Q: The target is a bacterial Tox-REase-5 domain-containing protein.

Target sequence: MSARSAAYQSRITGRPADINYVVAGVKFDGFDEERGALLEAKGPGYATFVRMGGSDTAKGLVSQAERQLDATSRKLPIEWHFAEEIAALAVIKLFKFRDVTHISVIYTP

Starting antibody Fv, with VH and VL each numbered sequentially: VH: EVQLLESGGDLIQPGGSLRLSCAASGVTVSDYQMSWVRQAPGKGLEWVSIISLEGDTNYADSVKGRFTISRDNSKNTLYLQMHSLRAEDTAVYYCARLEDDGFMDVWGKGTTVTVSS VL: DIVMTQSPSFLSASVGDRVTITCRASQGIDNYLAWYQQKPGKAPKLLIQAASTLQSGVPSRFSGSGSGTEFTLTISSLQPEDFATYYCQQVYNFPFTFGQGTKVEIK

In silico complex, binder last:
């Protein structure tokens, strides 16, 4: 994990970037106790490939989302925080196209 | 200061193989998307390839199937592996760092590849 | 592929002149356009990103404008050190194509 990605993850979760939250063998970057939400942090550098929805990066994000939804049986809130507005907007569009539901995609600068 | 330094350019016969290196200092290559851009003698710039933070890649059609971009994070180095070289691959090859929106804000000094019989 | 066409390909101007270089994209690219300066024997240097955002350390006589398909680079008062070739590049979609370049000579 790059230093930029680790810094963003720590800012989103309030925890060191090497600490994960595990549900049914699937890792999440954190957990917000007040909202009861599992957290995923997507730092800088996603916008270029993600806005091109057929990329391996875009497919990988869908695959990760599907694993997280399966692990939680769609019963726990999941939030994906993006450092880049363009990336967040592209992922919202991607998830709608791929019928990925029950994940909140949020731009968090 | 951020510096990128290419090496590995050489004179080679058509059909040959060559690996270019781009050593980075003042920046961690795994923090940024990275590209190769080339410039044939007396010609304009041509984008060659990109690698993302996650290792996703894309290539110009002219090199697809023959060139492979990669990096070794332990050596902080970007590579371009070139196979089946052609005369039209003759160029100065630059590596470049991409800022988050894809604009190339840091460039190396270039390394020269000459493909000639 | 998105074709980037620069005009003019070659330009001769005097020190102090206002210089305008245009770049046209074959399809809409929003503001995903960069301008680079390249001097002989050197690597390109990013001048302007996102059509109009001037890079740190670039003189304020350089400016960029446009969106969609039509873009301009302006040098408000040409200086001797501005002898170079200027390239536009789109980063809207792969492949990230460059314009053919505009060579600026001072006479």
């Amino acid at each position: 994990m790059s230093a930029r990605s680790a810094a963003y993850q720590s800012r989103i979760t309030g925890r060191p970037a090497d600490i994960n939250y595990v549900v049914a063998g699937v890792k999440f970057d954190g957990f917000d106790e007040e909202r009861g939400a599992l957290l995923e942090a997507k730092g800088p550098g996603y916008a270029t490939f993600v806005r091109m929805g057929g990329s391996d990066t875009a497919k990988g994000l869908v695959s990760q989302a599907e694993r997280q939804l399966d692990a939680t049986s769609r019963k726990l809130p999941i939030e994906w925080h993006f450092a880049e507005e363009i990336a967040a907007l592209a992922v919202i569009k991607l998830f709608k196209f791929r019928d990925v539901t029950h994940i909140s995609v949020i731009y968090t600068p | 200061e951020v510096q990128l330094l290419e090496s590995g350019g050489d004179l080679i016969q058509p059909g040959g193989s060559l690996r270019l290196s781009c050593a980075a200092s003042g920046v961690t290559v795994s923090d940024y998307q990275m590209s190769w851009v080339r410039q044939a003698p007396g010609k304009g710039l041509e984008w060659v390839s990109i690698i993302s933070l996650e290792g996703d890649t894309n290539y110009a059609d002219s090199v697809k199937g023959r060139f492979t971009i990669s990096r070794d994070n332990s050596k902080n180095t970007l590579y371009l592996q070139m196979h089946s070289l052609r005369a039209e691959d003759t160029a100065v090859y630059y590596c470049a760092r991409l800022e988050d929106d894809g604009f190339m804000d840091v460039w190396g000094k270039g390394t020269t590849v000459t493909v000639s019989s | 592929d998105i074709v980037m066409t620069q005009s003019p390909s070659f330009l001769s101007a005097s020190v102090g002149d206002r210089v305008t270089i245009t770049c046209r994209a074959s399809q809409g690219i929003d503001n995903y356009l960069a301008w680079y300066q390249q001097k002989p024997g050197k690597a390109p240097k990013l001048l302007i990103q996102a059509a109009s955002t001037l890079q740190s350390g670039v003189p304020s006589r350089f400016s960029g404008s446009g969106s969609g398909t039509e873009f301009t680079l302006t040098i408000s008062s040409l200086q001797p050190e501005d002898f170079a070739t200027y390239y536009c590049q789109q980063v809207y979609n792969f492949p990230f194509t460059f314009g053919q370049g505009t060579k600026v000579e001072i006479k």

None of these binders has been made or tested, so all structures and binding effects are predictions.

Can you tell me whether VH Gly102Ser improves or worsens binding to the target?

A: Neither; it looks neutral in the prediction. Gly102, in CDR-H3, only grazes target Thr48, while serine hydrogen bonds to target Thr48 and Arg51. However, VH Asp31 stops packing against target Ser2, and VH Gln33 against Thr48, which may cancel the gain. The starting design remains the template for the next mutant.

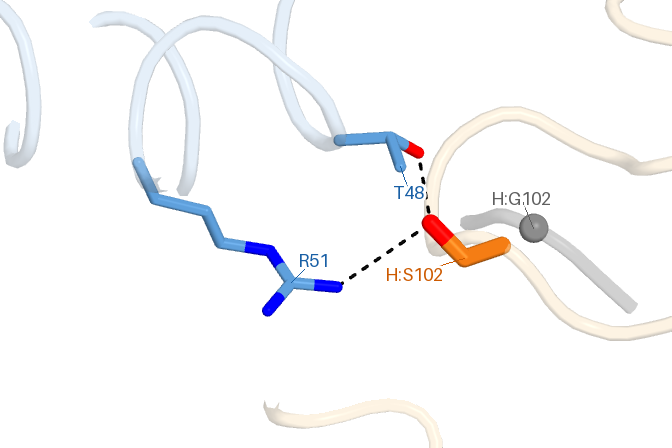
VH Gly102Ser beside target Thr48 and Arg51, with the old side chain gray, the new one orange and target residues blue. Each close-up shows one of several predicted models, with close polar atoms joined by dashes; the text follows the consensus of the predictions, so the two can differ.

Q: Is complex formation favoured or disfavoured by VL Asn93Ser?

A: Neither; predicted formation is about the same. This CDR-L3 asparagine brushes target Met52, and serine brushes Met52 and Arg51. With so little contact either way, there is probably little to gain or lose. The template is unchanged.

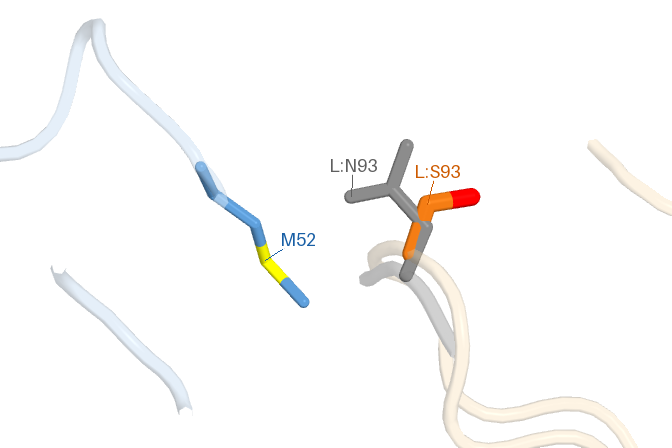
VL Asn93Ser with target Met52.

Q: After VH Gln33Tyr + Leu53Ser, does the binder attach better than before?

A: No, it is predicted to attach less well. In the template, Gln33 of CDR-H1 hydrogen bonds to and packs against target Thr48, while Leu53 of CDR-H2 rests on target Gly45. The mutant cannot be placed reliably on the target, so its contacts are unknown. A bulky ring at 33 or lost packing at 53 could be responsible. Neither mutation is kept.

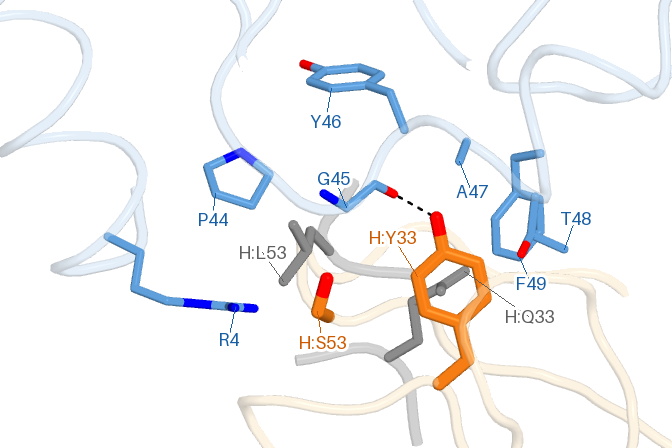
VH Gln33Tyr + Leu53Ser with target Arg4 and the stretch from Pro44 to Phe49.

Q: How would VH Tyr32Arg + Asp56Glu change the interaction?

A: It is predicted to strengthen it. In CDR-H1, arginine packs against target Arg4 as tyrosine does, but brings like charges together. In CDR-H2, glutamate preserves the aspartate's hydrogen bonds to the backbone of target Asp56 and Thr57 and to the Thr57 side chain, still near the negative charge of target Asp56. It also stays against target Phe49, while its packing shifts from Thr57 to Ser55. The longer reach may help, though this pair alone cannot assign the credit. The mutant becomes the template.

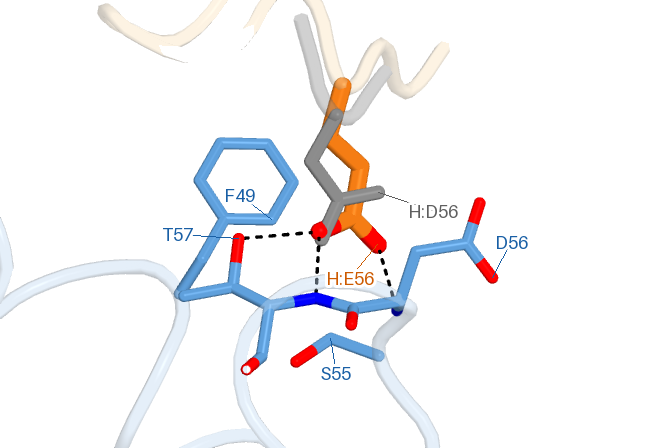
VH Asp56Glu with target Phe49, Ser55, Asp56 and Thr57.

Q: Does VH Asp101Val improve or worsen binding?

A: It worsens predicted binding greatly. Asp101, in CDR-H3, lies near target Glu84, so removing its charge might seem helpful. Yet the valine mutant has no dependable modelled pose, and the contacts do not explain the loss. Asp101 stays in the template.

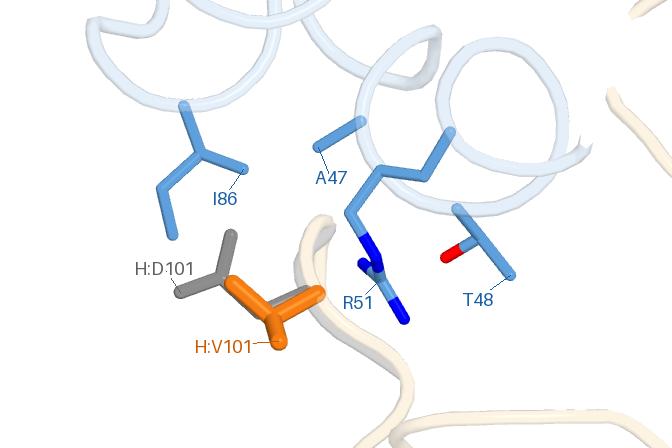
VH Asp101Val, laid onto the template's pose, with target Ala47, Thr48, Arg51 and Ile86.

Q: Is complex formation favoured or disfavoured by VH Glu56Pro + Thr57Ile?

A: Disfavoured, in the model. Proline still meets target Phe49 but loses the glutamate's hydrogen bonds to target Asp56 and Thr57. At VH 57, either residue only skims Phe49. Elsewhere, VH Leu53 gains packing on target Pro44 and VH Glu54 bonds to target Ser2 and Ser5, while VH Gln33 loses packing on target Thr48. The missing hydrogen bonds at VH 56 are a plausible cause, and the pair is dropped.

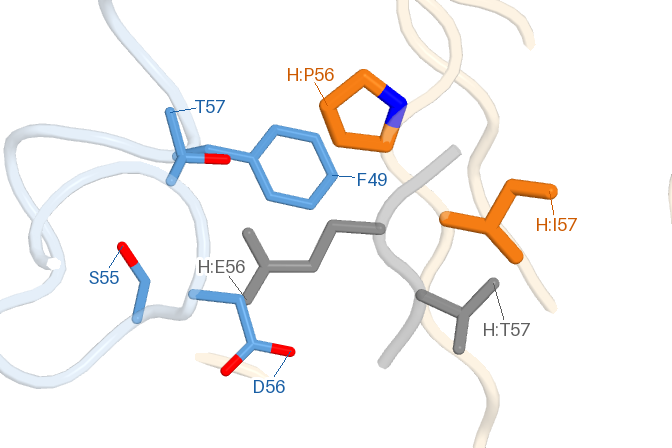
VH Glu56Pro + Thr57Ile with target Phe49, Ser55, Asp56 and Thr57.

Q: Does the binder attach better after VH Glu56Leu?

A: No, it is expected to attach far less well. Leucine packs against target Phe49 and Thr57 and removes the like-charge pairing with target Asp56, but its side chain cannot hydrogen bond. VH Gln33 and Asp100 also lose packing on target Thr48 and Glu84, respectively, despite some new contacts elsewhere. The glutamate's hydrogen bonds appear to be worth more than any repulsion costs, and Glu56 stays.

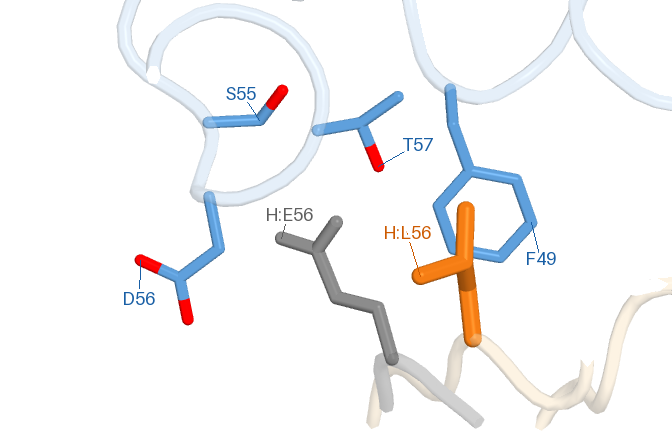
VH Glu56Leu with target Phe49, Ser55, Asp56 and Thr57.

Q: How would VH Ile50Val change the interaction?

A: It would weaken it, by the prediction. Both residues at this CDR-H2 position pack against target Phe49. Valine is one carbon smaller and may fill the space beside the ring less snugly. The template keeps isoleucine.

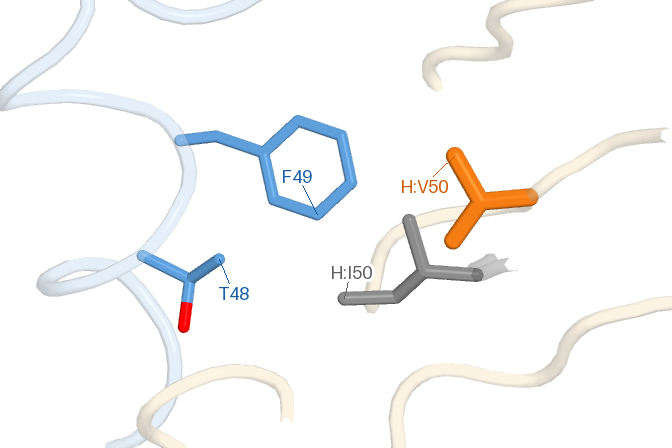
VH Ile50Val with target Thr48 and Phe49.

Q: Can you tell me whether VL Tyr32Phe improves or worsens binding?

A: It improves predicted binding. Either ring at this CDR-L1 position lies against target Arg51 and Ile86, and in the mutant VL Asn93 also packs on target Met52. The tyrosine hydroxyl makes no evident hydrogen bond to the target, so removing it may spare the cost of burying a polar group. Phe32 joins the template.

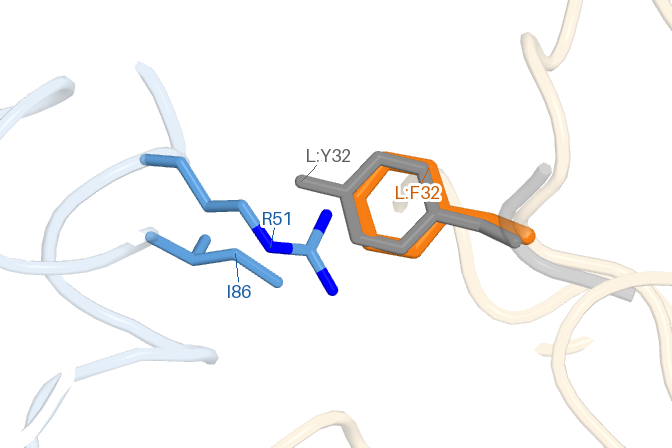
VL Tyr32Phe with target Arg51 and Ile86.

Q: Is complex formation favoured or disfavoured by VH Thr57Met + Asp100Gly + Asp101Thr?

A: Favoured, according to the prediction. Gly100 keeps the aspartate's backbone hydrogen bond to target Thr48, but gives up a salt bridge with target Arg4 and contact with the like-charged target Glu84. VH Glu99 takes over that bridge, itself coming near Glu84. Asp101 in this template bonds through its backbone to target Arg51, whereas Thr101 does so to Thr48 and packs against Arg51 and target Ile86.

Met57, like threonine, hardly reaches target Phe49, though VH Asn58 now packs there. VH Gln33 and VL Asn93 lose some packing. A less acidic CDR-H3 may sit more comfortably near Glu84, but no single mutation can be credited. All three enter the template.

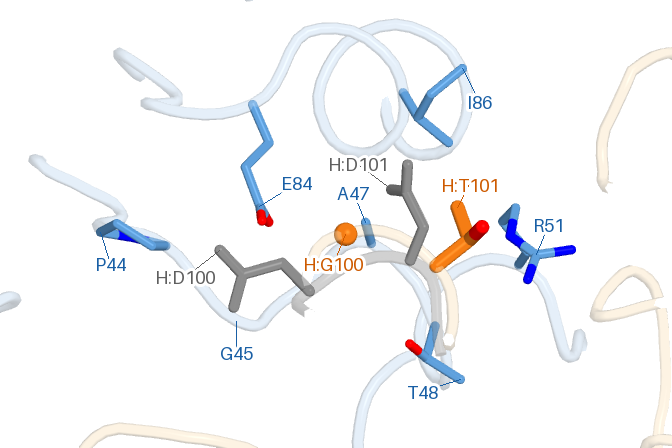
VH Asp100Gly + Asp101Thr with target Pro44, Gly45, Ala47, Thr48, Arg51, Glu84 and Ile86.

Q: After VH Ser30Thr + VH Thr101Ile + VL Phe94Gly, does the binder attach better?

A: No, modelled attachment is much poorer. VL Phe94, in CDR-L3, covers target Thr48, Phe49 and Met52, while glycine leaves only a faint touch on Met52. Ile101 keeps the backbone bond to Thr48 but loses packing on target Arg51 and Ile86, and VH Gly100 loses its bond to Thr48. VH 30 stays marginal beside target Ser2. Losing the ring and disturbing CDR-H3 could each contribute, and none of the mutations is kept.

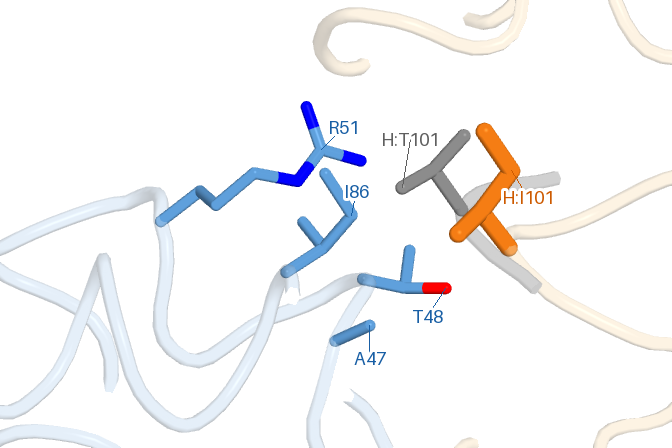
VH Thr101Ile with target Ala47, Thr48, Arg51 and Ile86.

Q: How would VH Arg32Tyr change the interaction?

A: It is expected to strengthen it. Tyrosine, the starting residue, packs against target Arg4 without setting a positive charge beside it, which probably explains the gain. This suggests that the earlier pair owed its success to VH Asp56Glu. Tyr32 returns to the template.

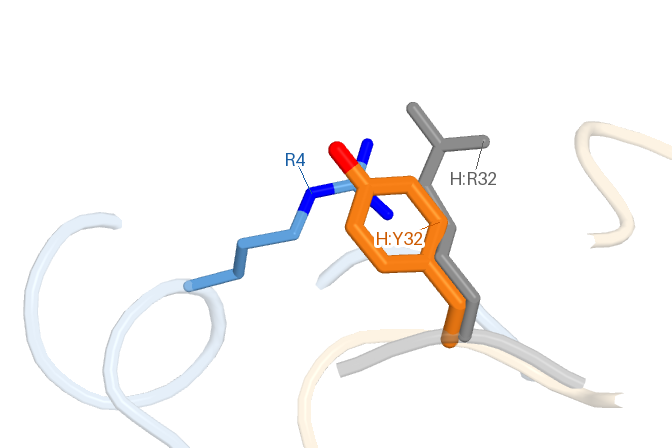
VH Arg32Tyr with target Arg4.

Q: Does VL Phe32Gly improve or worsen binding?

A: It worsens computed binding. The ring's packing against target Arg51 and Ile86 disappears, and glycine makes no lasting contact. That patch seems to need a side chain covering it, so phenylalanine stays.

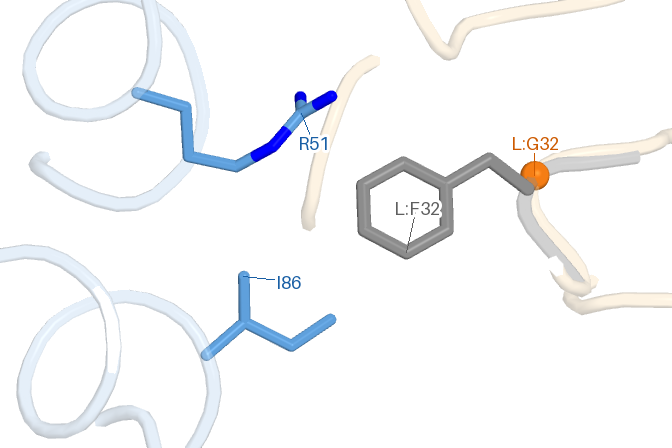
VL Phe32Gly with target Arg51 and Ile86.

Q: Is complex formation favoured or disfavoured by VL Phe32Met + Asn93Tyr?

A: Neither; formation looks unaffected in the model. Methionine packs against target Arg51 and Ile86 as phenylalanine does, and Tyr93 turns a glancing contact with target Met52 into packing. A large nonpolar side chain may suffice at VL 32, although the two mutations could be offsetting each other. The template is unchanged.

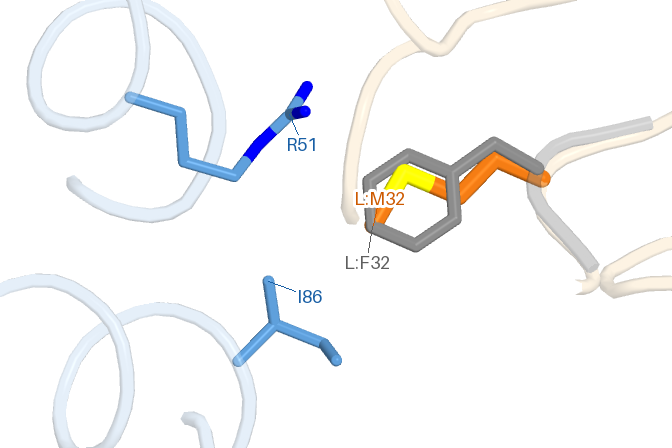
VL Phe32Met with target Arg51 and Ile86.

Q: Does the binder attach better after VH Ser30Thr + VH Asn58Thr + VL Phe32Asn?

A: No, it is predicted to attach less well. VH 30 still just brushes target Ser2, and VH 58 still packs against target Phe49. The small, polar VL Asn32, however, loses hold of target Arg51 and Ile86. That resembles the glycine mutant and is the likeliest cause, though it is not isolated here. All three are set aside.

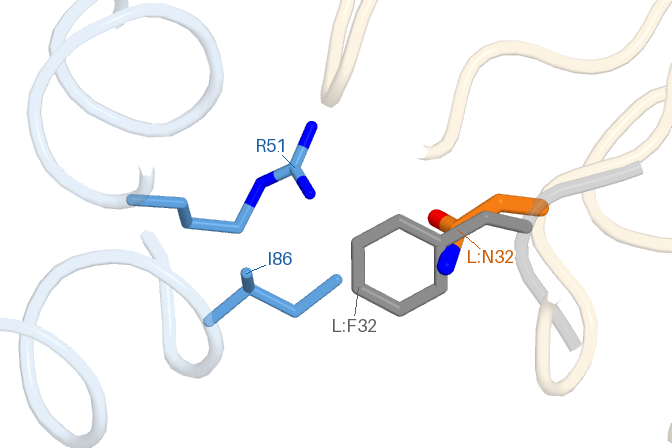
VL Phe32Asn with target Arg51 and Ile86.

Q: How would VH Tyr32Gly change the interaction?

A: It would weaken it, in the prediction. Glycine cannot replace the ring's packing on target Arg4, and VH Thr101 also loses contact with target Ala47. Avoiding a positive charge is apparently not enough, as the position also seems to need bulk. Tyrosine stays.

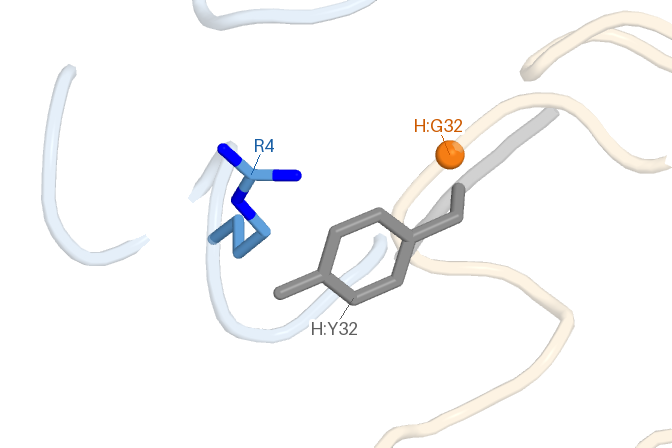
VH Tyr32Gly with target Arg4.

Q: Can you tell me whether VH Glu56Asp improves or worsens binding?

A: It worsens predicted binding. Aspartate retains the hydrogen bonds to target Asp56 and Thr57 but no longer packs against target Ser55, and VH Thr101 loses packing on target Ala47. The charge is the same, so glutamate's extra length probably gives the better fit. The template keeps Glu56.

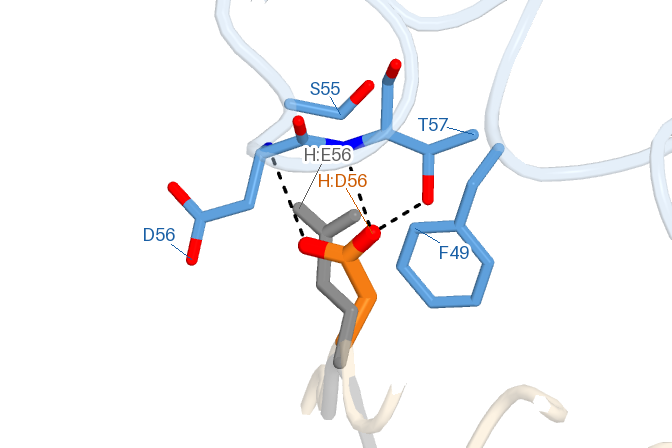
VH Glu56Asp with target Phe49, Ser55, Asp56 and Thr57.

Q: Is complex formation favoured or disfavoured by VL Asn93Tyr alone?

A: Neither; it is computed to be about as before. Tyrosine packs against target Met52, which asparagine only grazes, but the added contact brings no clear benefit. This also suggests that VL Phe32Met was roughly neutral in the earlier pair. Asn93 stays.

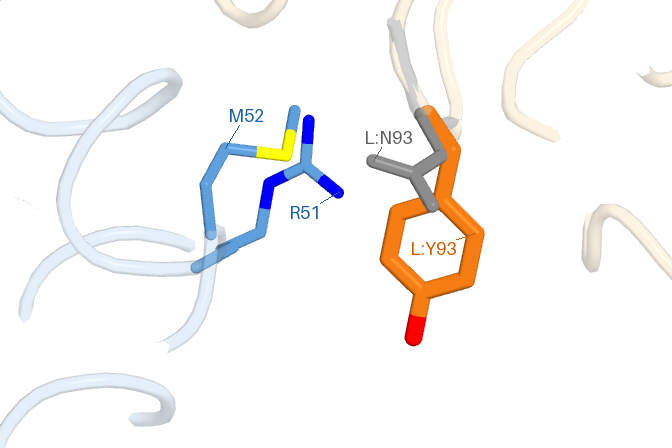
VL Asn93Tyr with target Arg51 and Met52.

Q: Which design is best overall?

A: The current template, which carries VH Asp56Glu + Thr57Met + Asp100Gly + Asp101Thr and VL Tyr32Phe. It is predicted to bind far better than the starting design, with a confidently modelled interface.

Final sequence: VH: EVQLLESGGDLIQPGGSLRLSCAASGVTVSDYQMSWVRQAPGKGLEWVSIISLEGEMNYADSVKGRFTISRDNSKNTLYLQMHSLRAEDTAVYYCARLEGTGFMDVWGKGTTVTVSS VL: DIVMTQSPSFLSASVGDRVTITCRASQGIDNFLAWYQQKPGKAPKLLIQAASTLQSGVPSRFSGSGSGTEFTLTISSLQPEDFATYYCQQVYNFPFTFGQGTKVEIK

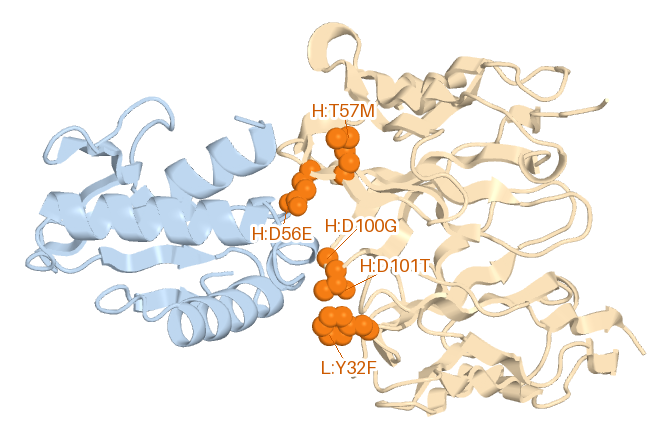
The whole final complex, with the target pale blue, the binder pale orange and side chains that differ from the start as orange spheres.

Q: What does this target want from a binder?

A: The predictions favour large nonpolar side chains around target Thr48, Phe49 and Met52, supplied by VH Ile50 and VL Phe94 and Phe96, with VH Gln33 hydrogen bonding to Thr48. Target Arg51 and Ile86 suit phenylalanine, or probably methionine, at VL 32, while the backbone of VL Val91 and Tyr92 bonds to Arg51.

Target Arg4 is best met by an uncharged ring at VH 32, supported by hydrogen bonds from VH Asp31 and a salt bridge from VH Glu99. Target Ser55 to Thr57 favour the reach and hydrogen bonding of glutamate at VH 56. In CDR-H3, Gly100 and Thr101 bond through their backbone to target Thr48, though their benefit is seen only together with VH Met57.

The predictions argue against small residues at either chain's position 32, arginine at VH 32, a shorter or nonpolar residue at VH 56, and valine at VH 50 or 101. Extra contacts at VL 93 or VH 102 bring no predicted gain.